# Changing a minibinder against a Yqey-like protein

Target, a Yqey-like protein from Alphaproteobacteria: MIKILEKIEEKYKSSLKEKNQTKIKTYRLIKSAIKDKDISLRSENDKIITDEDIFKILQSLIKQRKESFEMYSKGGRKNLAEIEMEEIKIIKALLPEQFNPDETKTLITQIIKEVKVESIKDMGKVMATLKTKYSGKIDMSLAGQLAKQIINEKN

Starting binder: SSPAEELFRRFAEAFLEEFEEEGGESADPDEFSSAFVFYAAKALSRFGEETGDDELVDELFAMARDFNRRYERRIRALRR

Folding the sequences together gives this model.
């Protein structure tokens, strides 16, 4: 049973009763992206979509909106930027409990010690470990920034 | 196509030519997105200052967002 699909449907139905147009639009986008992935998996590999596939879709949608938020913000389009941020918040609420920046920094510091990372050349090893152990629970863009920062501070 | 669509097409073509000339092979979607986000913010803001047409500028920014998402998707598909 795919628990995240049930959560998405429940929140979508709630957004219809609430008449929140931004939420309605966002959930429709998510449902469409999941459907496209499901069709693709069945067509190419005869595979069934998993919770992990859905979490990756959600993270990709967030990444796209962060890029648009940056573009709109740097371009002085504050109203457009605010809409992107609102959508980010809606999508993030569907992900499993996320490690905050401080918790993420702590995890990265622990991984760097355990793997004995000494330079930025080992960044890929840190990021691979994070993806393997904490799939869907960490903002990987933030994690990359923090890991780079921590490695540089160590040296 | 609308005048905004034609204007955006010329903008996007100019970016792609410059990006490729600077050695951007587009093998890395994040490299493309970082360059494009910066370029679009700068070029479209300048256009907005010159024309004073905020509605057109907002439409061009929306097209830039969609272009960035489509191009990233295309690069990922080609690498598979």
């Amino acid at each position: 049973m795919i628990k995240i699909l049930e959560k998405i449907e429940e929140k979508y139905k709630s957004s219809l009763k609430e008449k929140n147009q931004t939420k309605i639009k966002t959930y429709r986008l998510i449902k469409s992206a999941i459907k496209d992935k499901d069709i693709s998996l069945r067509s190419e590999n005869d595979k069934i979509i998993t919770d992990e596939d859905i979490f990756k879709i959600l993270q990709s949608l967030i990444k796209q909106r962060k890029e648009s938020f940056e573009m709109y913000s740097k371009g002085g389009r504050k109203n457009l930027a605010e809409i992107e941020m609102e959508e980010i918040k809606i999508i993030k609420a569907l992900l499993p409990e996320q490690f905050n920046p401080d918790e993420t920094k702590t995890l990265i510091t622990q991984i760097i010690k355990e793997v004995k990372v000494e330079s930025i050349k080992d960044m890929g090893k840190v990021m691979a470990t994070l993806k393997t152990k904490y799939s869907g629970k960490i903002d990987m863009s933030l994690a990359g920034q923090l890991a780079k920062q921590i490695i540089n501070e160590k040296n | 196509s609308s005048p905004a669509e034609e204007l955006f097409r010329r903008f996007a073509e100019a970016f792609l030519e410059e990006f490729e000339e600077e050695g951007g092979e587009s093998a890395d979607p994040d490299e493309f997105s970082s360059a494009f986000v910066f370029y679009a913010a700068k070029a479209l803001s300048r256009f907005g200052e010159e024309t004073g047409d905020d509605e057109l500028v907002d439409e061009l920014f929306a097209m830039a967002r969609d272009f960035n998402r489509r191009y990233e998707r295309r690069i990922r598909a080609l690498r598979r």

All structures and binding outcomes here were computed, not measured.

## p.Phe61Trp + p.Ala62Phe

Against the target, the p.Phe61Trp + p.Ala62Phe form was predicted to perform far worse than its parent, the starting binder. In binder helix 3, Phe61 had nestled among target Met71, Tyr72, Gly75 and Arg77, while Ala62 grazed Tyr72. The variant had no reliable pose. Either larger ring may have overfilled the space.

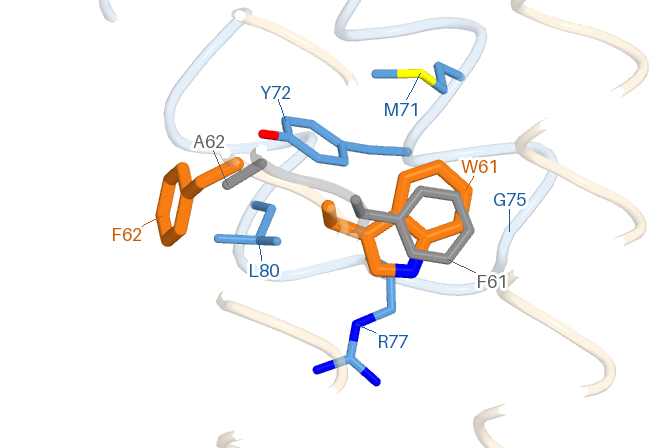
p.Phe61Trp + p.Ala62Phe near target Met71, Tyr72 and Arg77, with old side chains gray, new ones orange and target residues blue. The close-ups each come from a single predicted structure, whose polar contacts are dashed; the text goes by what most predictions agree on, which may be fewer bonds.

## p.Asn68Leu + p.Arg69Asn

The p.Asn68Leu + p.Arg69Asn variant was no different from the parent in predicted binding. In helix 3, Leu68 gave up a hydrogen bond to target Glu67. Asn69 still touched target Gln64 but lost arginine's hydrogen bond to Ser68 and salt bridge to Glu84. Shedding a positive charge near target Arg65 may have offset these losses.

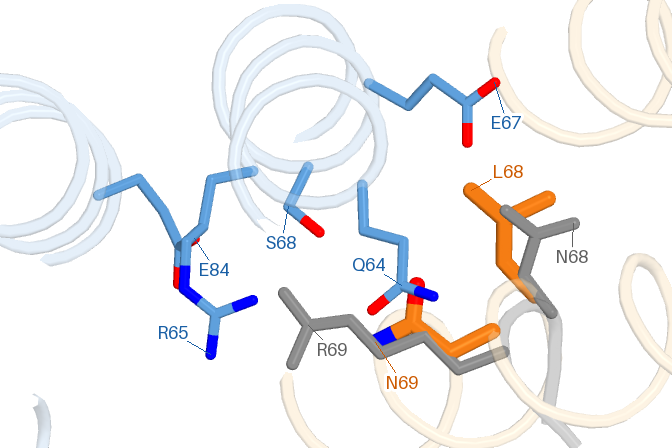
p.Asn68Leu + p.Arg69Asn near target Gln64, Glu67 and Glu84.

## p.Ala41Val

With p.Ala41Val included, the binder was expected to fall far short of the parent. Ala41, in helix 2, had rested against target Lys74, and with valine no dependable complex emerged. The helix probably sat too close to the target for a branched side chain.

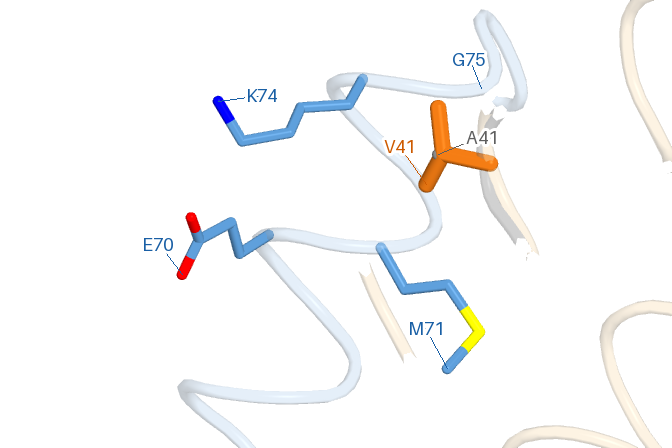
p.Ala41Val overlaid on the parent's pose, near target Lys74 and Gly75.

## p.Arg73Ala

In the modelled complex, p.Arg73Ala bound about as favorably as the parent. Binder Arg73, in helix 3, had only brushed target Gln64, and alanine made no lasting contact. The long side chain apparently contributed little.

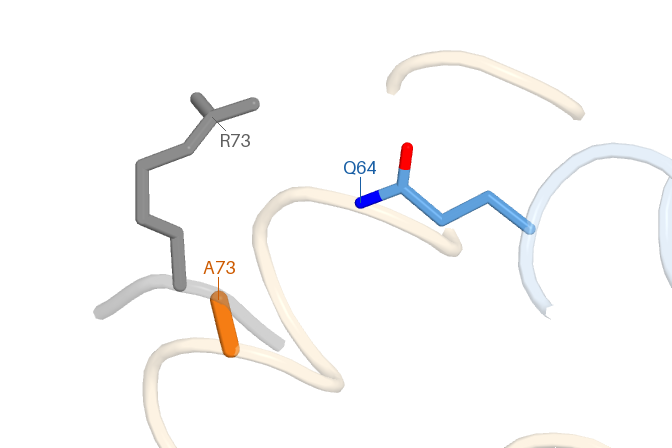
p.Arg73Ala near target Gln64.

## p.Arg69Ile

The p.Arg69Ile form was predicted to perform better and became the new parent. Isoleucine still lay against target Gln64, gave up the bonds to Ser68 and Glu84, and removed the charge near target Arg65. Binder Arg65 also gained packing against Glu84. Relief from repulsion may have helped, as may a nonpolar side chain. Asparagine had removed that charge without a gain, but only alongside another change.

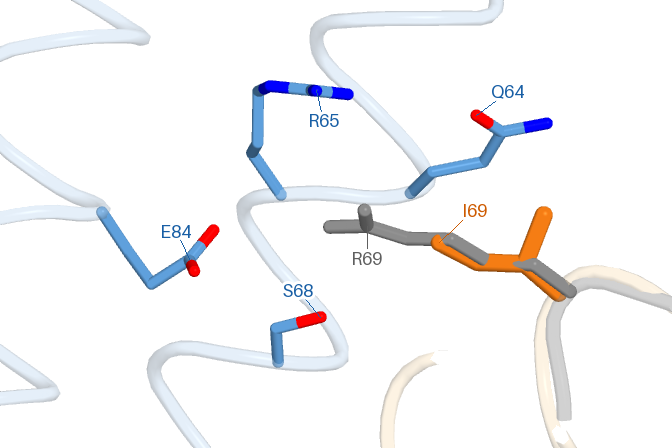
p.Arg69Ile near target Gln64, Arg65, Ser68 and Glu84.

## p.Ser33Asp + p.Glu72His

The p.Ser33Asp + p.Glu72His variant was a far weaker predicted binder than the parent. In helix 2, Ser33 had skimmed target Glu67, whereas Asp33 pressed a like charge against it. In helix 3, His72 lost glutamate's salt bridge to target Lys63 and hardly reached Glu67. Repulsion between the acids was a plausible cause, though neither change was tested alone.

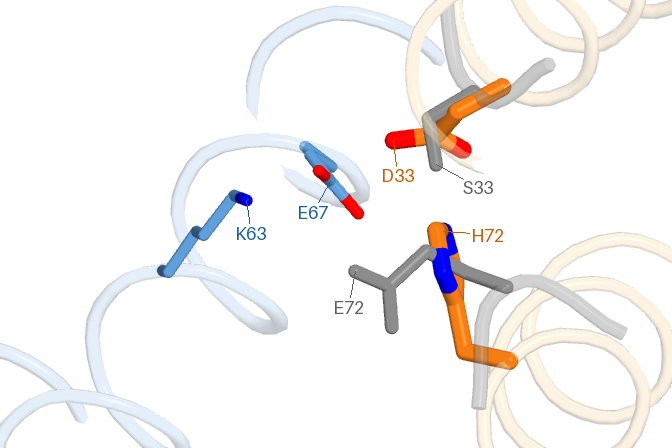
p.Ser33Asp + p.Glu72His near target Lys63 and Glu67.

## p.Pro29Ala

Carrying p.Pro29Ala, the binder was expected to track the parent closely. Neither proline nor alanine at this helix 2 position made persistent contact with the target, which likely explained the indifference.

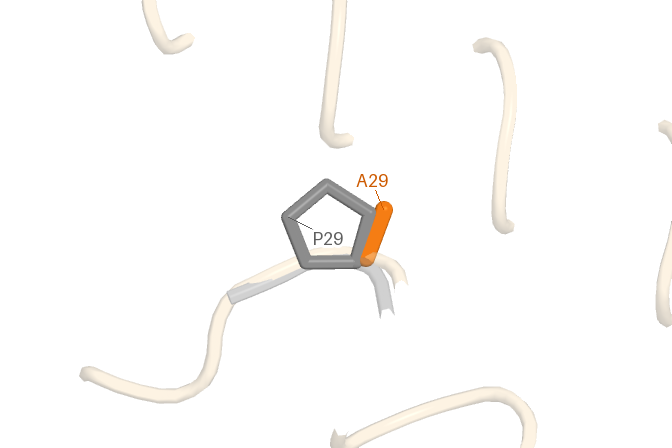
p.Pro29Ala, with no target residue close enough to be drawn.

## p.Phe61His

In the modelled complex, p.Phe61His bound far less favorably than the parent. No credible pose remained once the phenyl ring between target Met71, Tyr72, Gly75 and Arg77 was replaced. Histidine is smaller and more polar, so it probably filled this site poorly and was costlier to bury.

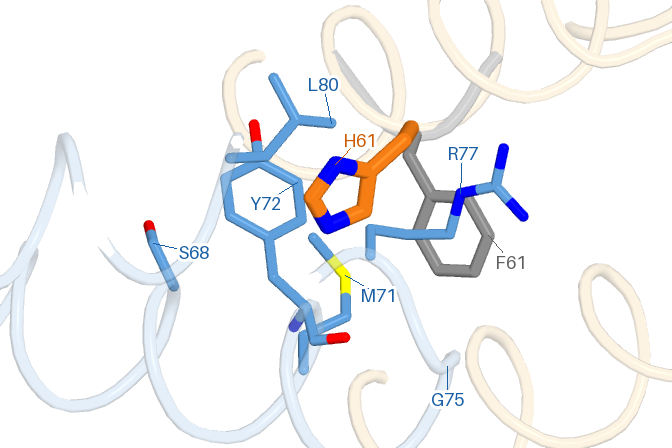
p.Phe61His overlaid on the parent's pose, near target Met71, Tyr72, Gly75 and Arg77.

## p.Ala41Leu + p.Arg65Leu

Against the target, p.Ala41Leu + p.Arg65Leu was predicted to perform far worse than the parent. Binder Arg65, in helix 3, had lain across target Ser68 and Tyr72 and formed a salt bridge with Glu84, which leucine cannot do. Leu41 added bulk beside target Lys74, where even valine had fared badly. Either could have explained the lack of a settled pose.

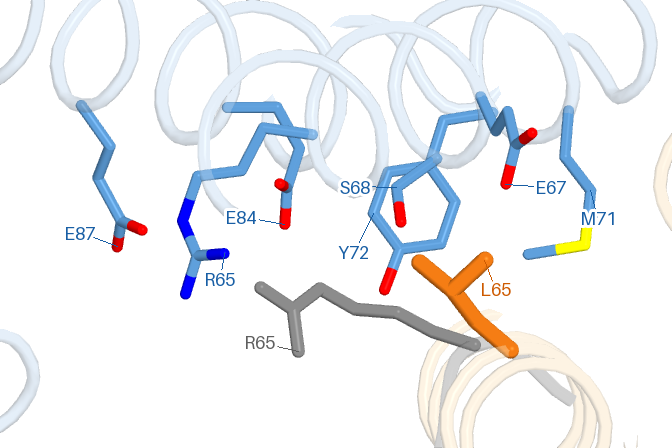
p.Arg65Leu from this pair, overlaid on the parent's pose near target Tyr72 and Glu84.

## p.Ser33Phe + p.Arg65Leu

The p.Ser33Phe + p.Arg65Leu variant was a much weaker predicted binder than the parent. It could not be placed reliably on the target. Leu65 again lacked the charge to pair with target Glu84, while Phe33 may have crowded target Glu67. Their effects could not be separated.

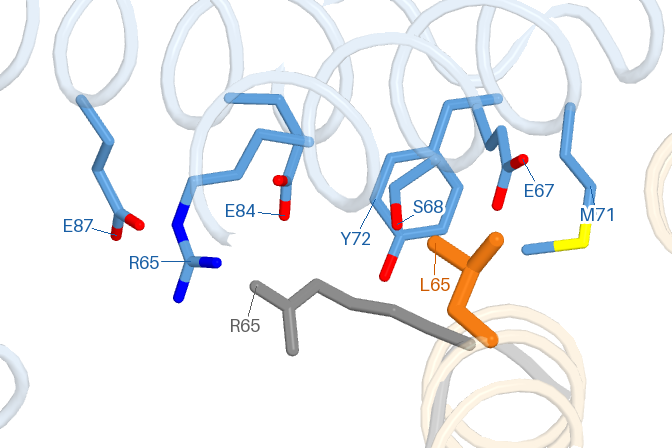
p.Arg65Leu from this pair, overlaid on the parent's pose near target Ser68, Tyr72 and Glu84.

## p.Arg65His

With p.Arg65His alone, the binder was expected to underperform the parent badly. No trustworthy pose was found. Histidine is shorter than arginine and mostly neutral, suggesting that this position needed length to cross target Tyr72, a positive tip for Glu84, or both.

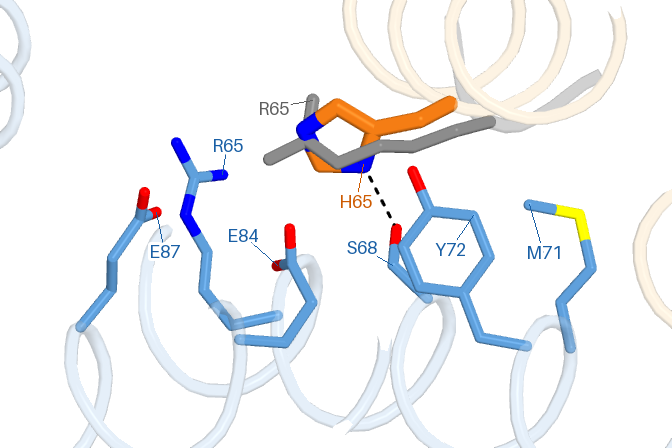
p.Arg65His near target Ser68, Tyr72 and Glu84.

## p.Asp58Trp

In the modelled complex, p.Asp58Trp bound far less favorably than the parent. Asp58, in binder helix 3, had formed a salt bridge with Arg77 on a target loop and touched Leu80. Tryptophan left the pose uncertain, perhaps through its bulk or the loss of arginine's polar partner.

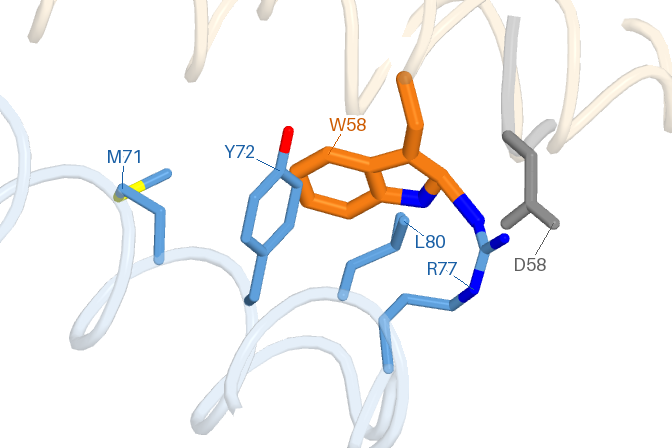
p.Asp58Trp near target Arg77 and Leu80.

## p.Asp58Asn

The p.Asp58Asn form was predicted to perform on a par with the parent, which was retained. Asparagine stayed against target Leu80 and replaced the salt bridge to Arg77 with a hydrogen bond, although binder Asp54 lost its backbone hydrogen bond to Arg77. A small polar group evidently sufficed at position 58, even without charge.

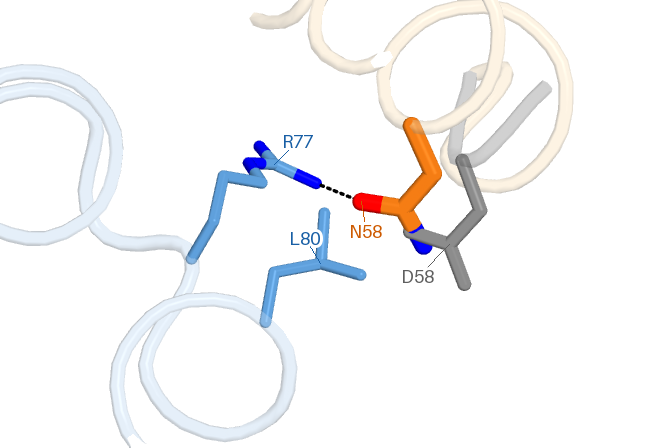
p.Asp58Asn near target Arg77 and Leu80.

## p.Asp30Glu + p.Ile69Asp

The p.Asp30Glu + p.Ile69Asp variant was a far weaker predicted binder than the parent. In helix 2, Glu30 preserved the salt bridge to target Lys63. Asp69, however, lost the packing on target Gln64 and brought a negative charge near Glu67. That made it the likelier cause, though it was not isolated.

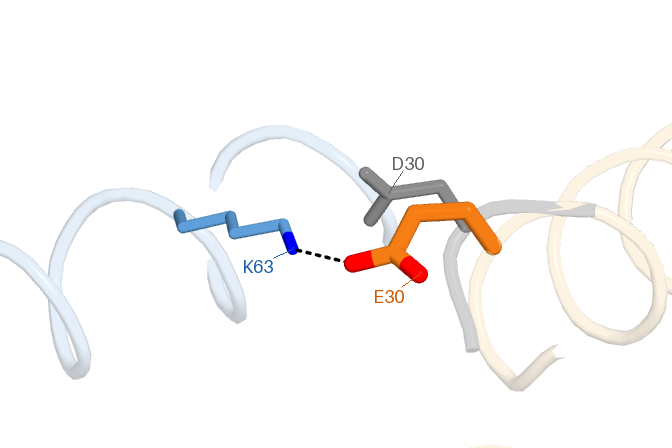
p.Asp30Glu from this pair, near target Lys63.

## p.Ala62Ile

With p.Ala62Ile included, the binder was expected to outbind the parent, and the change was carried forward. Alanine had scarcely reached target Tyr72, whereas isoleucine packed against Leu80. The gain probably came from burying these nonpolar side chains together. It also showed that position 62 had some room, leaving open which ring had harmed the first variant.

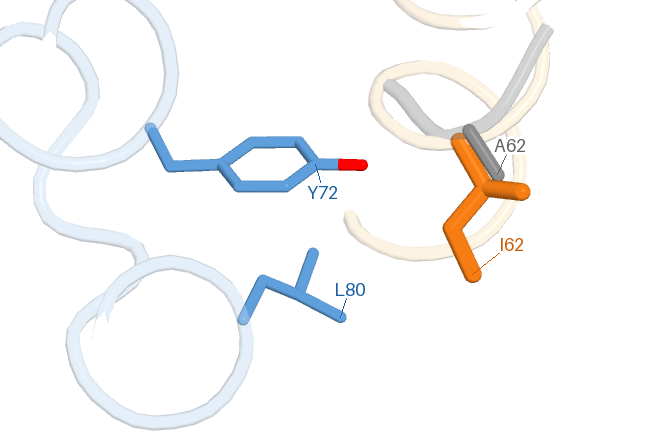
p.Ala62Ile near target Tyr72 and Leu80.

## p.Asp58Tyr

In the modelled complex, p.Asp58Tyr bound far less favorably than the parent. As with tryptophan, no convincing pose emerged. Tyrosine can form hydrogen bonds, but its ring was probably too large for aspartate's place beside target Arg77 and Leu80.

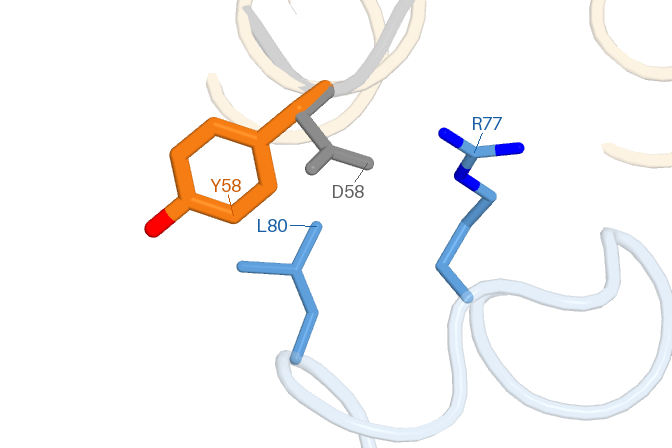
p.Asp58Tyr overlaid on the parent's pose, near target Arg77 and Leu80.

## p.Arg65Lys + p.Glu72Gln

The p.Arg65Lys + p.Glu72Gln form was predicted to perform better and took over as parent. Lys65 kept the packing on target Ser68, Tyr72 and Glu84 and the salt bridge to Glu84, but lost one that arginine had by then formed with Glu87. Gln72 gave up the salt bridge to target Lys63 and turned a like-charge encounter with Glu67 into a hydrogen bond. That exchange may have helped, but neither change could be credited alone.

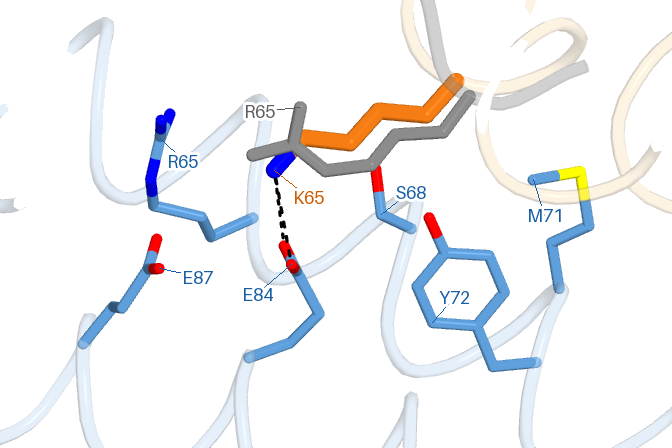
p.Arg65Lys from this pair, near target Tyr72, Glu84 and Glu87.

## p.Ser45Gly + p.Asp58Ile

The p.Ser45Gly + p.Asp58Ile variant was a much weaker predicted binder than the parent. Its pose was unresolved. Glycine removed the side chain lying against target Gly75 and may have loosened binder helix 2, while isoleucine offered no polar group to target Arg77. Either could have been responsible.

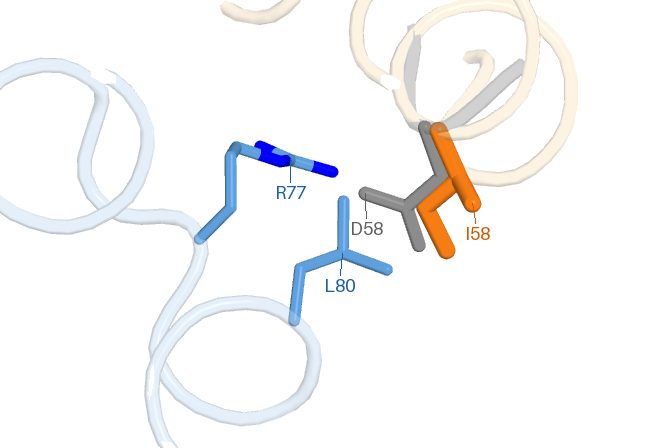
p.Asp58Ile from this pair, overlaid on the parent's pose near target Arg77 and Leu80.

## p.Val37Ile + p.Asp58Ile

Carrying p.Val37Ile + p.Asp58Ile, the binder was expected to trail the parent by a wide margin. Again no reliable complex formed. Val37, in helix 2, had fitted against target Glu67, Glu70 and Met71, where extra bulk may have interfered. Ile58 was the common suspect in both pairs, but was never tested alone.

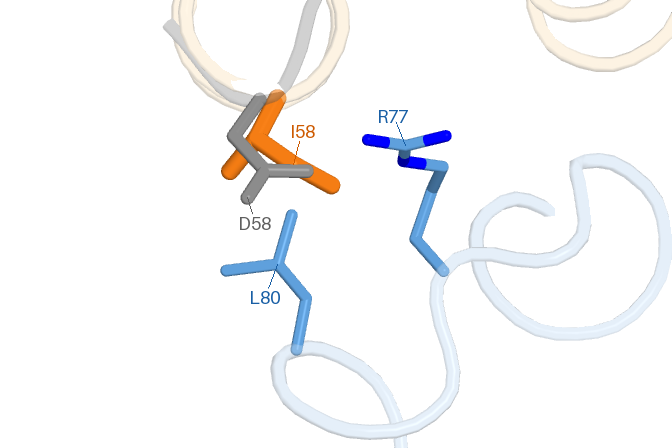
p.Asp58Ile from this pair, overlaid on the parent's pose beside target Arg77 and Leu80.

## The final design

The best design carried p.Ala62Ile + p.Arg65Lys + p.Arg69Ile + p.Glu72Gln. It had a confidently modelled interface and was predicted to bind far better than the starting binder.

Final binder: SSPAEELFRRFAEAFLEEFEEEGGESADPDEFSSAFVFYAAKALSRFGEETGDDELVDELFIMAKDFNIRYQRRIRALRR

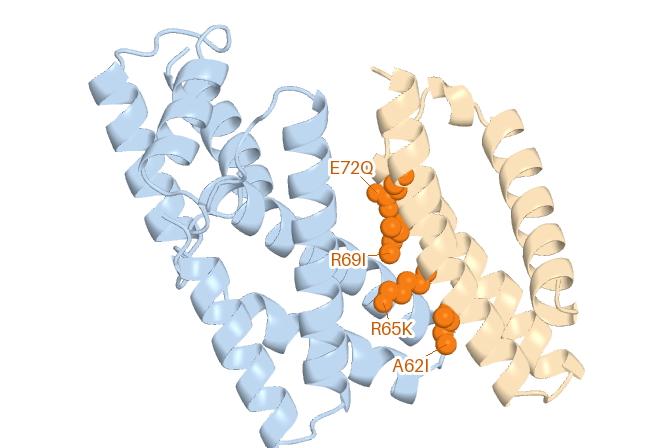
The final complex, with the target pale blue, the binder pale orange and the changed side chains as orange spheres.

## What the target wanted from a binder

At the center, the predictions favored binder Phe61 against target Met71, Tyr72, Gly75 and Arg77, with a small Ala41 beside Lys74. Binder Val37, Ala40 and Ala64 also covered Met71. Isoleucine was favored at position 62, against target Leu80, and at 69, against Gln64.

Around this core, the predictions favored a small polar residue at binder position 58, aspartate or asparagine, holding target Arg77 alongside Asp54. Position 65 suited a long positive side chain, lysine or arginine, reaching target Glu84. In the best design, binder Asp30 paired with target Lys63, while neutral Ser33, Asn68 and Gln72 hydrogen-bonded to Glu67.

The predictions disfavored extra bulk at position 41, large rings at 58, and histidine at 61 or 65. Evidence from paired changes also argued, less firmly, against isoleucine at 58, leucine at 65 and new acids near target Glu67.